Side-chain swaps in an antibody Fv against an MpsC domain protein

The target was the Na+-translocating membrane potential-generating system MpsC domain-containing protein from an unclassified Candidatus Epulonipiscium, possibly just one domain of it. The site spanned a helix, the loop following it and the neighbouring strands.

Target sequence: MKREIKKVAKMVDEITTFFLEFQAQEVKVNIFTYKDRIVITASAKKLKKSEKAVRRLKQYLSYPRAHEMEEYYWALTGESECEEGLAIVGTMVDEASIDYDDEHIDIHLTRLIGKR

The binder was an antibody Fv, numbered here sequentially along each chain.

Starting design: VH: QVQLQQPGTELVKPGASVKLSCKASGYTFPYYPIHWVKQRPGQGLEWIGHIREDNGRTNYNEKFKRMATLTVDKSSSTAYMQLSSLTSEDSAVYYCARANDRSPFALAYWGQGTSVTVSS VL: EIQMTQTTSSLSASLGDRVTISCRASQDIEIALNWYQQKPDGTVKLLIYYAKNLHSGVPSRFSGSGSGTDYSLTISNLEQEDIATYFCQQDVTKPYTFGGGTKLEIK

Predicted complex (target, then binder):
Amino acid sequence: MKREIKKVAKMVDEITTFFLEFQAQEVKVNIFTYKDRIVITASAKKLKKSEKAVRRLKQYLSYPRAHEMEEYYWALTGESECEEGLAIVGTMVDEASIDYDDEHIDIHLTRLIGKR
Amino acid sequence: QVQLQQPGTELVKPGASVKLSCKASGYTFPYYPIHWVKQRPGQGLEWIGHIREDNGRTNYNEKFKRMATLTVDKSSSTAYMQLSSLTSEDSAVYYCARANDRSPFALAYWGQGTSVTVSS
Amino acid sequence: EIQMTQTTSSLSASLGDRVTISCRASQDIEIALNWYQQKPDGTVKLLIYYAKNLHSGVPSRFSGSGSGTDYSLTISNLEQEDIATYFCQQDVTKPYTFGGGTKLEIK
């Protein structure tokens, strides 16, 4: 329970850090807690180098689901560059969706609860 | 599992409009874009655009922007594409598709396609 | 917009053969390339995403490779069910364009 809350907070931290390092003018994050899953949505406006940002998101969010033991190590070591922070997020989620246009990058992340 | 249901055929007169449907089922949280793809007989595939089921945000291939309008009805989990001012070049099969869980733009789930015939 | 070229429009091979279908992009697409199979009845399935990742449920005789502008789909040990048209698609930038397709026939 406490560890689950901290993992969700870590994902929000890394996503927010990533968007702000790309100088987004606005970042919105929503967290939806369901009985069987946690859904995080994030939207960022008018990033610098938005094409590079999308490539980074694809690279790290499309890769394999969690090796849960690795998450503990990453959480304990603290700070990392935004690229490495996205890798941690990628290991914590089961599904990821990215959508973008000239104005926005939007992501949707799903973490299934239990049976890991 | 994930299914996208489309009607089989539509017959339309030149200059008219048609509204194609794509009913999504088999997943609980509709945060995935629904894409639309055109295929003329014996030809390749053209990406028309996509729409987010959750917020209605659209993105279009500029080629189709003047004649295609994408909408969603969240309550019925149905995406729509309206095609306007149809000509014989618009006779094609129109597919809807949903993205992969792991690659957000790879189209993992496809409808059966709706065959649109534009004739006098 | 990025043009996707499949120079071979039709390909004929025997059961058990190994075939390679090529796809070229007009600019670097950074492995953001998908492969689709369309059966004669019109049914479309995703085979490969991100150039080399096998989609769930796709037989391991399918594989993808390539980088930059040049990509390939390889089918080893061809089976009768592999009669189809194969399309590549880039998803690096909108509009997400498809190749013209390669029709595979088995003798």

All structures and binding effects described here were computed, and none is an experimental result. Each variant was compared with its parent, the best design up to that point.

In the starting model, the heavy chain lay along the target strand from Glu95 to Tyr100, with heavy Arg102 reaching toward target Ser62. The light chain mainly faced the helix carrying target Arg55 and Lys58.

The first variant changed light lysine 94 to serine, and predicted affinity decreased sharply. In the parent, this CDR-L3 lysine lay against target Tyr100 and hydrogen-bonded to its backbone. Serine is probably too short to do either, but the variant could not be placed reliably on the target, so its contacts were unknown. The starting design remained the parent.

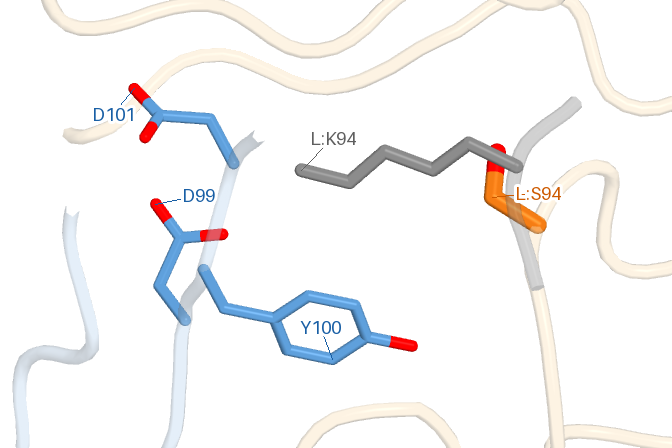
Light lysine 94 to serine near target Asp99, Tyr100 and Asp101, with the old side chain in gray, the new one in orange and target residues in blue. These views use one predicted model apiece and draw its polar contacts as dashes; some don't hold up in repeat predictions, and the text doesn't count them.

Swapping light aspartate 91 to glutamate was predicted to impair binding severely. The aspartate, in CDR-L3, had formed a salt bridge and a backbone hydrogen bond with target Lys58. Glutamate keeps the charge but adds a methylene, and the model no longer settled on a trustworthy arrangement. The pairing may have depended on reach as well as charge. The swap was dropped.

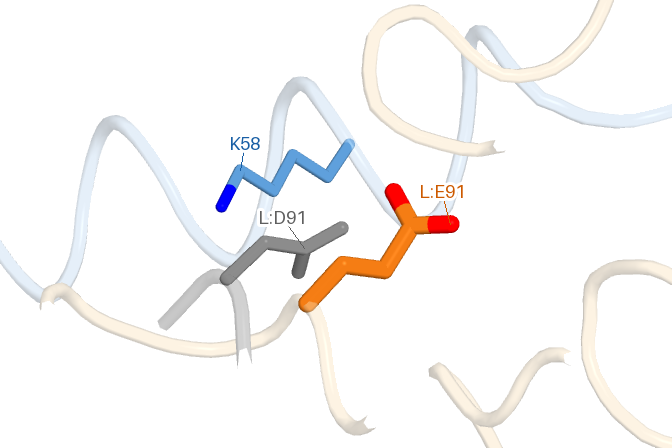
Light aspartate 91 to glutamate, with target Lys58.

With heavy phenylalanine 29 changed to proline, the variant ranked about level with the parent. The CDR-H1 ring had rested on target Tyr34 and Arg37, whereas proline made no lasting contact. Meanwhile heavy Tyr32 gained packing against target Glu95, and heavy Arg52 against target Asp106. Either these gains offset the loss or the ring had contributed little. The parent was kept.

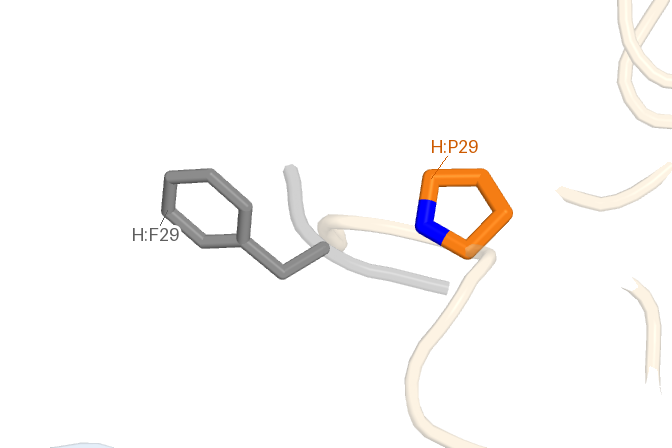
Heavy phenylalanine 29 to proline, with the old binder overlaid on the new pose and no target residue near enough to draw.

Changing light alanine 32 to phenylalanine improved the modelled interface. The alanine in CDR-L1 had no consistent contact, while the new ring lay against target Arg55, Lys58 and Gln59. These long polar side chains have aliphatic stems on which an aromatic ring can rest, so the swap probably filled unused space along the helix. Heavy Arg102 also gained contacts with target Ser62 and the Asp94 backbone, and heavy Pro104 with target Lys58, although heavy Phe105 lost target Ile98. This variant became the parent.

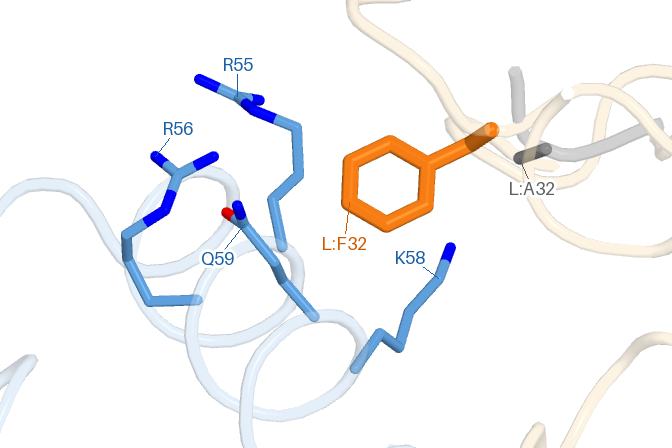
Light alanine 32 to phenylalanine, with target Arg55, Arg56, Lys58 and Gln59.

The next variant combined heavy arginine 52 to tyrosine with heavy arginine 102 to lysine, and it outperformed the parent in silico. In CDR-H2, Arg52 had formed salt bridges with target Asp99 and Asp106 and a hydrogen bond with target His108. Tyrosine gave these up, packed against target Ile98 and Asp99, and hydrogen-bonded to the Ile98 backbone.

In CDR-H3, Arg102 had hydrogen-bonded to the backbone of target Leu61, Tyr63, Gly90, Val93 and Asp94. Lysine kept the bonds to Tyr63, Gly90 and Val93, and its packing shifted off target Pro64 and onto Glu95. Backbone carbonyls gathered like this generally suit a positive group on a long stem, which both residues offer. Neither swap could be credited alone, and both were carried forward.

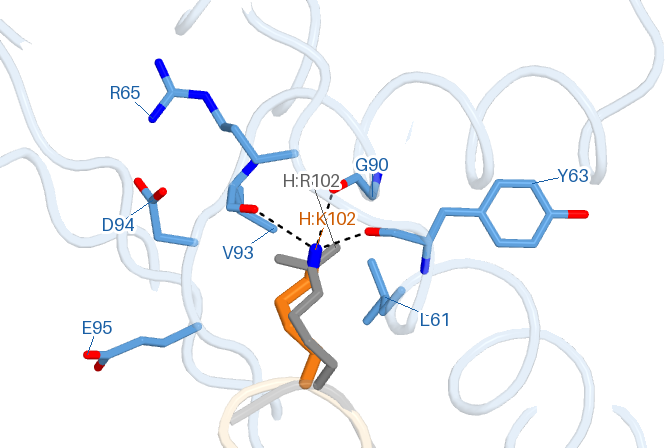
Heavy arginine 102 to lysine, with target Leu61, Tyr63, Arg65, Gly90, Val93, Asp94 and Glu95.

Heavy tyrosine 31 to lysine ranked lower than the parent. Both residues made a backbone hydrogen bond to target Ser97 and touched target His108 from CDR-H1. The lysine, however, brought a positive charge close to target Arg37, and heavy Phe29 lost its hold on target Tyr34. Charge repulsion was a plausible cause, perhaps along with the loss of the flat ring. Tyrosine stayed.

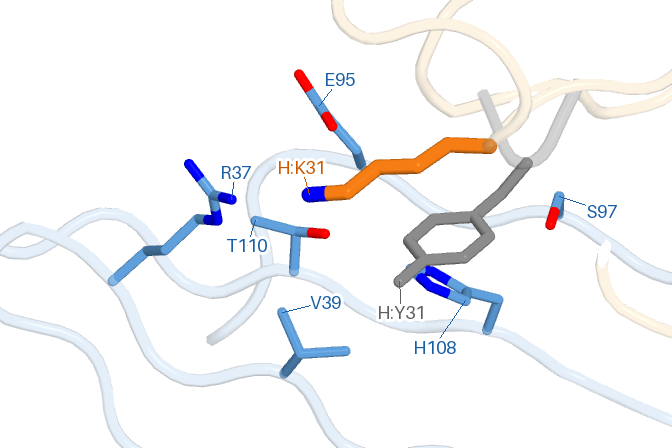
Heavy tyrosine 31 to lysine, with target Arg37, Val39, Glu95, Ser97, His108 and Thr110.

Predicted affinity increased when heavy proline 33 was changed to histidine. The proline, also in CDR-H1, had not engaged the target steadily. Histidine packed against target Asp99 and hydrogen-bonded to it, giving the acid a donor that proline cannot supply. That apparently outweighed the loss of contacts between heavy Phe29 and target Tyr34, heavy Tyr32 and target Glu95, and heavy Tyr52 and the target Ile98 backbone. The variant became the new parent.

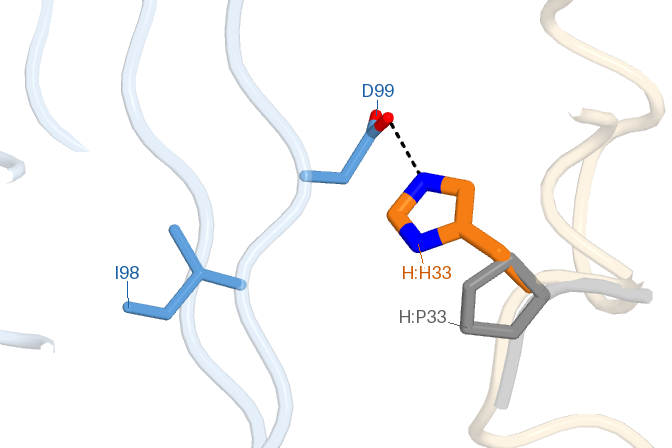
Heavy proline 33 to histidine, with target Ile98 and Asp99.

Heavy lysine 102 to threonine underperformed by a wide margin in silico. The lysine had packed among target Ser62, Val93, Asp94 and Glu95, bonding to the backbone of Ser62, Tyr63, Gly90 and Val93. No dependable structure of the complex emerged with threonine. A short, branched, neutral side chain presumably could not reach the carbonyls that lysine and arginine had both found. Lysine was retained.

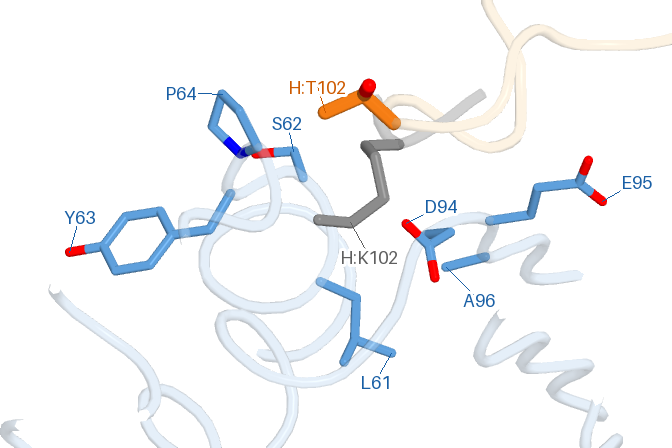
Heavy lysine 102 to threonine, with target Leu61, Ser62, Tyr63, Pro64, Asp94, Glu95 and Ala96.

Light lysine 94 to serine was tried again on the current parent, and predicted affinity was essentially unchanged. The packing and backbone hydrogen bond to target Tyr100 disappeared, and heavy Phe105 lost the contact it had by then regained with target Ile98. The same swap had been very costly in the starting design, so the contacts acquired since may have made this lysine dispensable. The parent was kept.

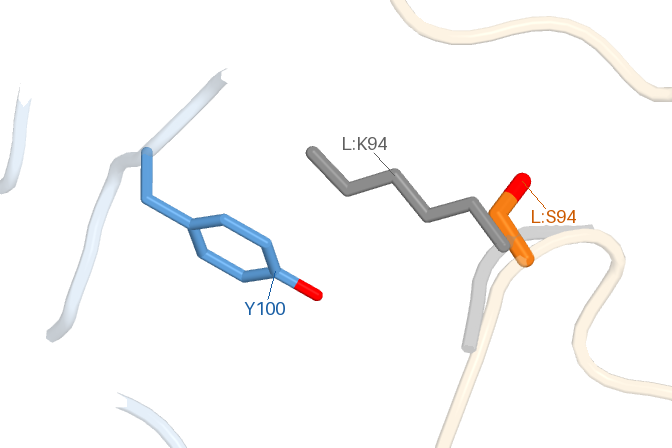
Light lysine 94 to serine, with target Tyr100.

Swapping heavy aspartate 101 to serine left the modelled interface about as good as before. The CDR-H3 aspartate had sat close to the like charge of target Glu95. Serine removed that apparent clash while keeping the packing on Glu95 and the main-chain hydrogen bond to target Ala96. The repulsion therefore seemed to cost little, and the backbone bond did not require aspartate. The swap was not adopted.

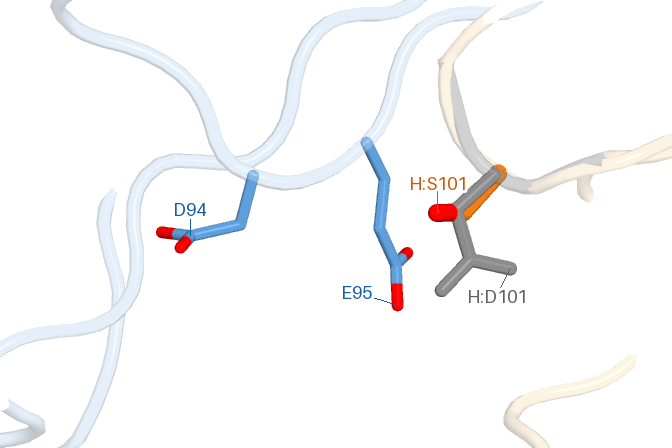
Heavy aspartate 101 to serine, with target Asp94 and Glu95.

Heavy threonine 28 to isoleucine ranked roughly even with the parent. Threonine had only grazed target Arg37 from CDR-H1, and the more hydrophobic isoleucine packed against it. The extra contact brought no evident benefit, perhaps because it lay at the rim of the site. Threonine stayed.

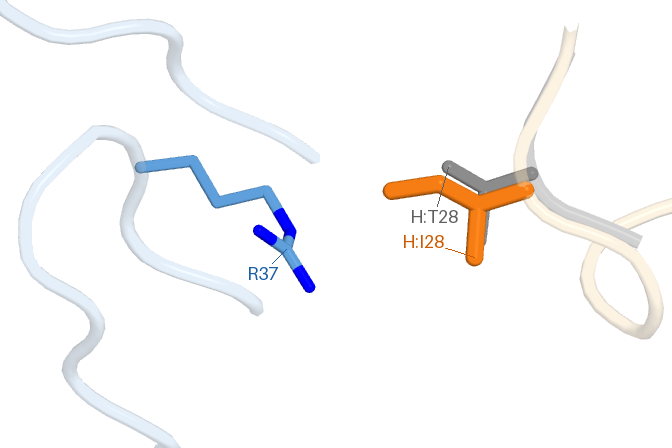
Heavy threonine 28 to isoleucine, with target Arg37.

Changing light lysine 94 to threonine was predicted neither to improve nor to impair binding appreciably. Like serine, threonine let go of target Tyr100, and heavy Phe105 again lost target Ile98. Heavy Arg57 gained a salt bridge with target Asp101. This supported the view that the current parent tolerated a small neutral residue here, but the swap was not kept.

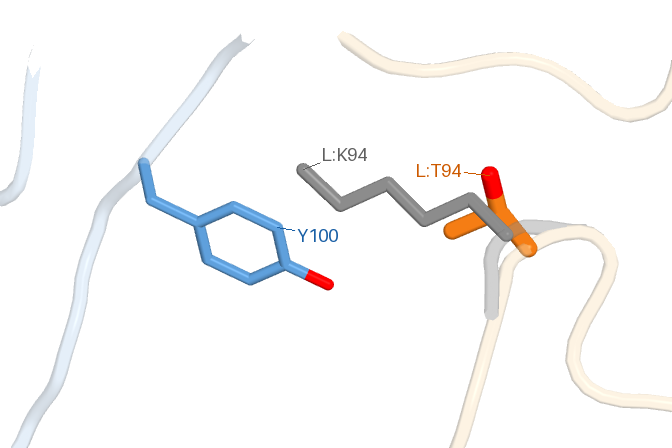
Light lysine 94 to threonine, with target Tyr100.

The modelled interface deteriorated when heavy lysine 102 to arginine was paired with heavy phenylalanine 105 to tyrosine. Arginine added hydrogen bonds to the target Leu61 and Asp94 backbone, but lost the main-chain bond to target Ser62 and the packing on target Glu95. Tyrosine, also in CDR-H3, still lay against target Lys58 and Tyr100, but hydrogen-bonded to the target Ile98 backbone instead of packing on that residue. The new hydrogen bonds may not have repaid the cost of taking polar groups out of water. The loss could not be assigned to either swap, and both were dropped.

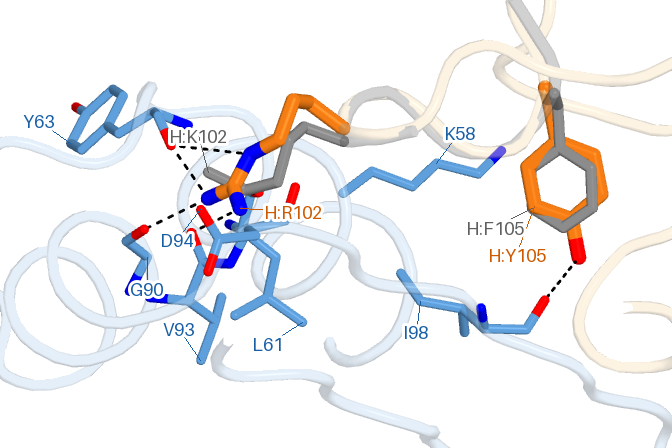
Heavy lysine 102 to arginine and heavy phenylalanine 105 to tyrosine, with target Lys58, Leu61, Tyr63, Gly90, Val93, Asp94 and Ile98.

A variant carrying heavy lysine 102 to tyrosine and light tyrosine 49 to threonine ranked far lower. Its position on the target was too uncertain to read contacts from. Light Tyr49, a framework residue, had only brushed target Ser62, whereas heavy Lys102 had been extensively bonded to the target backbone. The earlier threonine result at heavy 102 made loss of the lysine the likelier cause, though the framework swap could have contributed. Neither was kept.

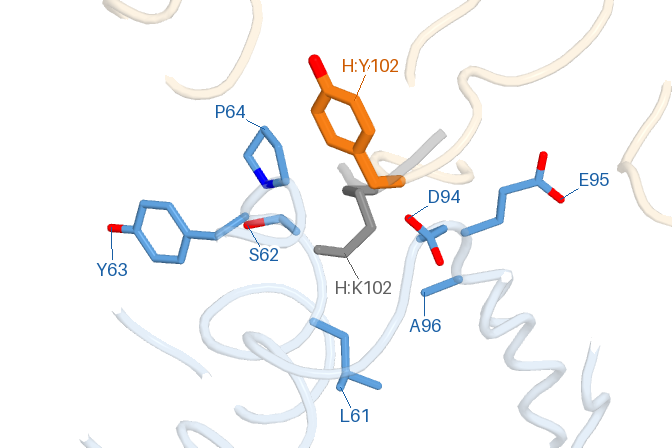
Heavy lysine 102 to tyrosine, with target Leu61, Ser62, Tyr63, Pro64, Asp94, Glu95 and Ala96.

Predicted affinity fell steeply with heavy serine 103 changed to aspartate. The CDR-H3 serine had made only a glancing contact with target Ser62, and aspartate made no stable one. Losses appeared elsewhere: heavy Phe105 left target Ile98, light Ile31 left target Gln59, and light Lys94 lost its bond to the target Tyr100 backbone. The local contacts did not explain so large a drop, though an acid beside heavy Lys102 might have disturbed the loop. Serine was retained.

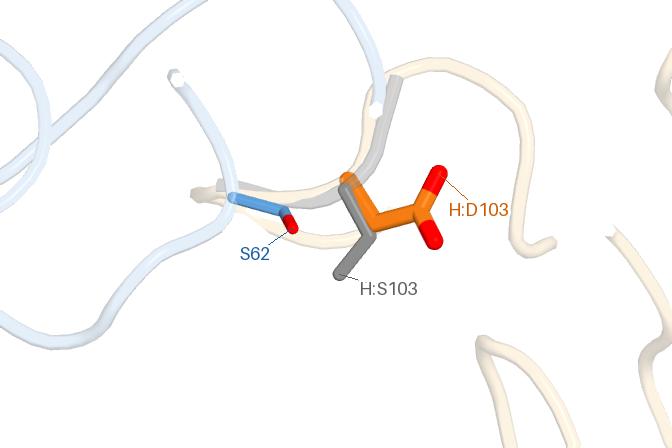
Heavy serine 103 to aspartate, with target Ser62.

Heavy proline 104 to histidine, together with light lysine 94 to aspartate, underperformed the parent in silico. The CDR-H3 proline had rested on target Ile98 and the lysine on target Tyr100, and neither replacement held a steady contact. Heavy Arg57 gained a salt bridge to target Asp101 but stopped packing on target His104, and heavy Phe105 lost target Ile98. Proline may have helped shape the loop, and the new acid may have been unwelcome near the target's aspartates, but the effects could not be separated. Both swaps were dropped.

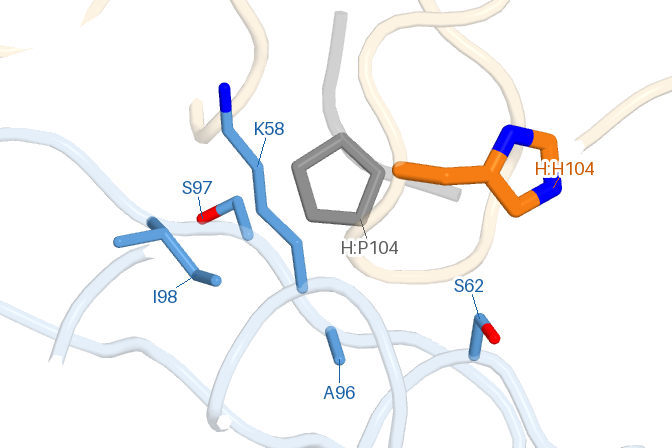
Heavy proline 104 to histidine, with target Lys58, Ser62, Ala96, Ser97 and Ile98.

The best design overall carried light alanine 32 to phenylalanine, heavy arginine 52 to tyrosine, heavy arginine 102 to lysine and heavy proline 33 to histidine. It ranked far higher than the starting design, and its interface was predicted with confidence.

Final design: VH: QVQLQQPGTELVKPGASVKLSCKASGYTFPYYHIHWVKQRPGQGLEWIGHIYEDNGRTNYNEKFKRMATLTVDKSSSTAYMQLSSLTSEDSAVYYCARANDKSPFALAYWGQGTSVTVSS VL: EIQMTQTTSSLSASLGDRVTISCRASQDIEIFLNWYQQKPDGTVKLLIYYAKNLHSGVPSRFSGSGSGTDYSLTISNLEQEDIATYFCQQDVTKPYTFGGGTKLEIK

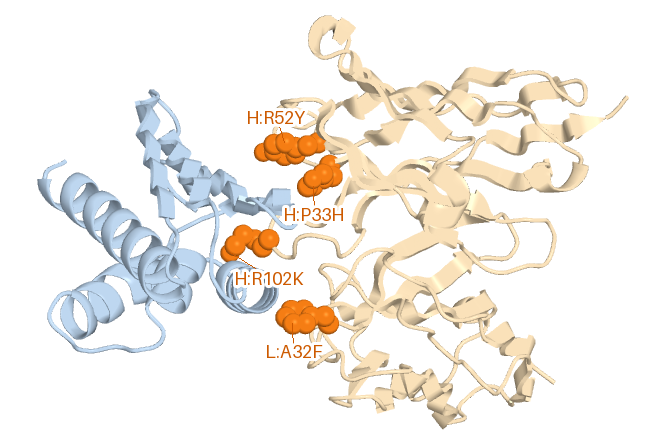
The whole final complex, with the target in pale blue, the binder in pale orange and the side chains that differ from the start as orange spheres.

Taken together, the predictions favored a long, positive side chain at heavy 102, reaching the backbone of target Tyr63, Gly90 and Val93, with lysine in the best design. On the helix, they favored an aromatic ring at light 32 across target Arg55, Lys58 and Gln59, and a short acid at light 91 paired with target Lys58. Along the strand, they favored a hydrogen-bonding histidine at heavy 33 facing target Asp99, a residue also contacted by heavy Tyr52 and Arg57. The best design kept heavy Tyr31 against target His108, and nonpolar heavy Pro104 and Phe105 against target Ile98.

The predictions disfavored threonine at heavy 102, glutamate at light 91, a positive charge at heavy 31 near target Arg37 and an acid at heavy 103. Tyrosine at heavy 102 or 105, histidine at heavy 104 and aspartate at light 94 fared poorly, but were seen only in paired swaps. The swaps tried at heavy 28, 29 and 101 made little difference, and light 94 tolerated a small neutral residue only after the rest of the modelled interface had improved.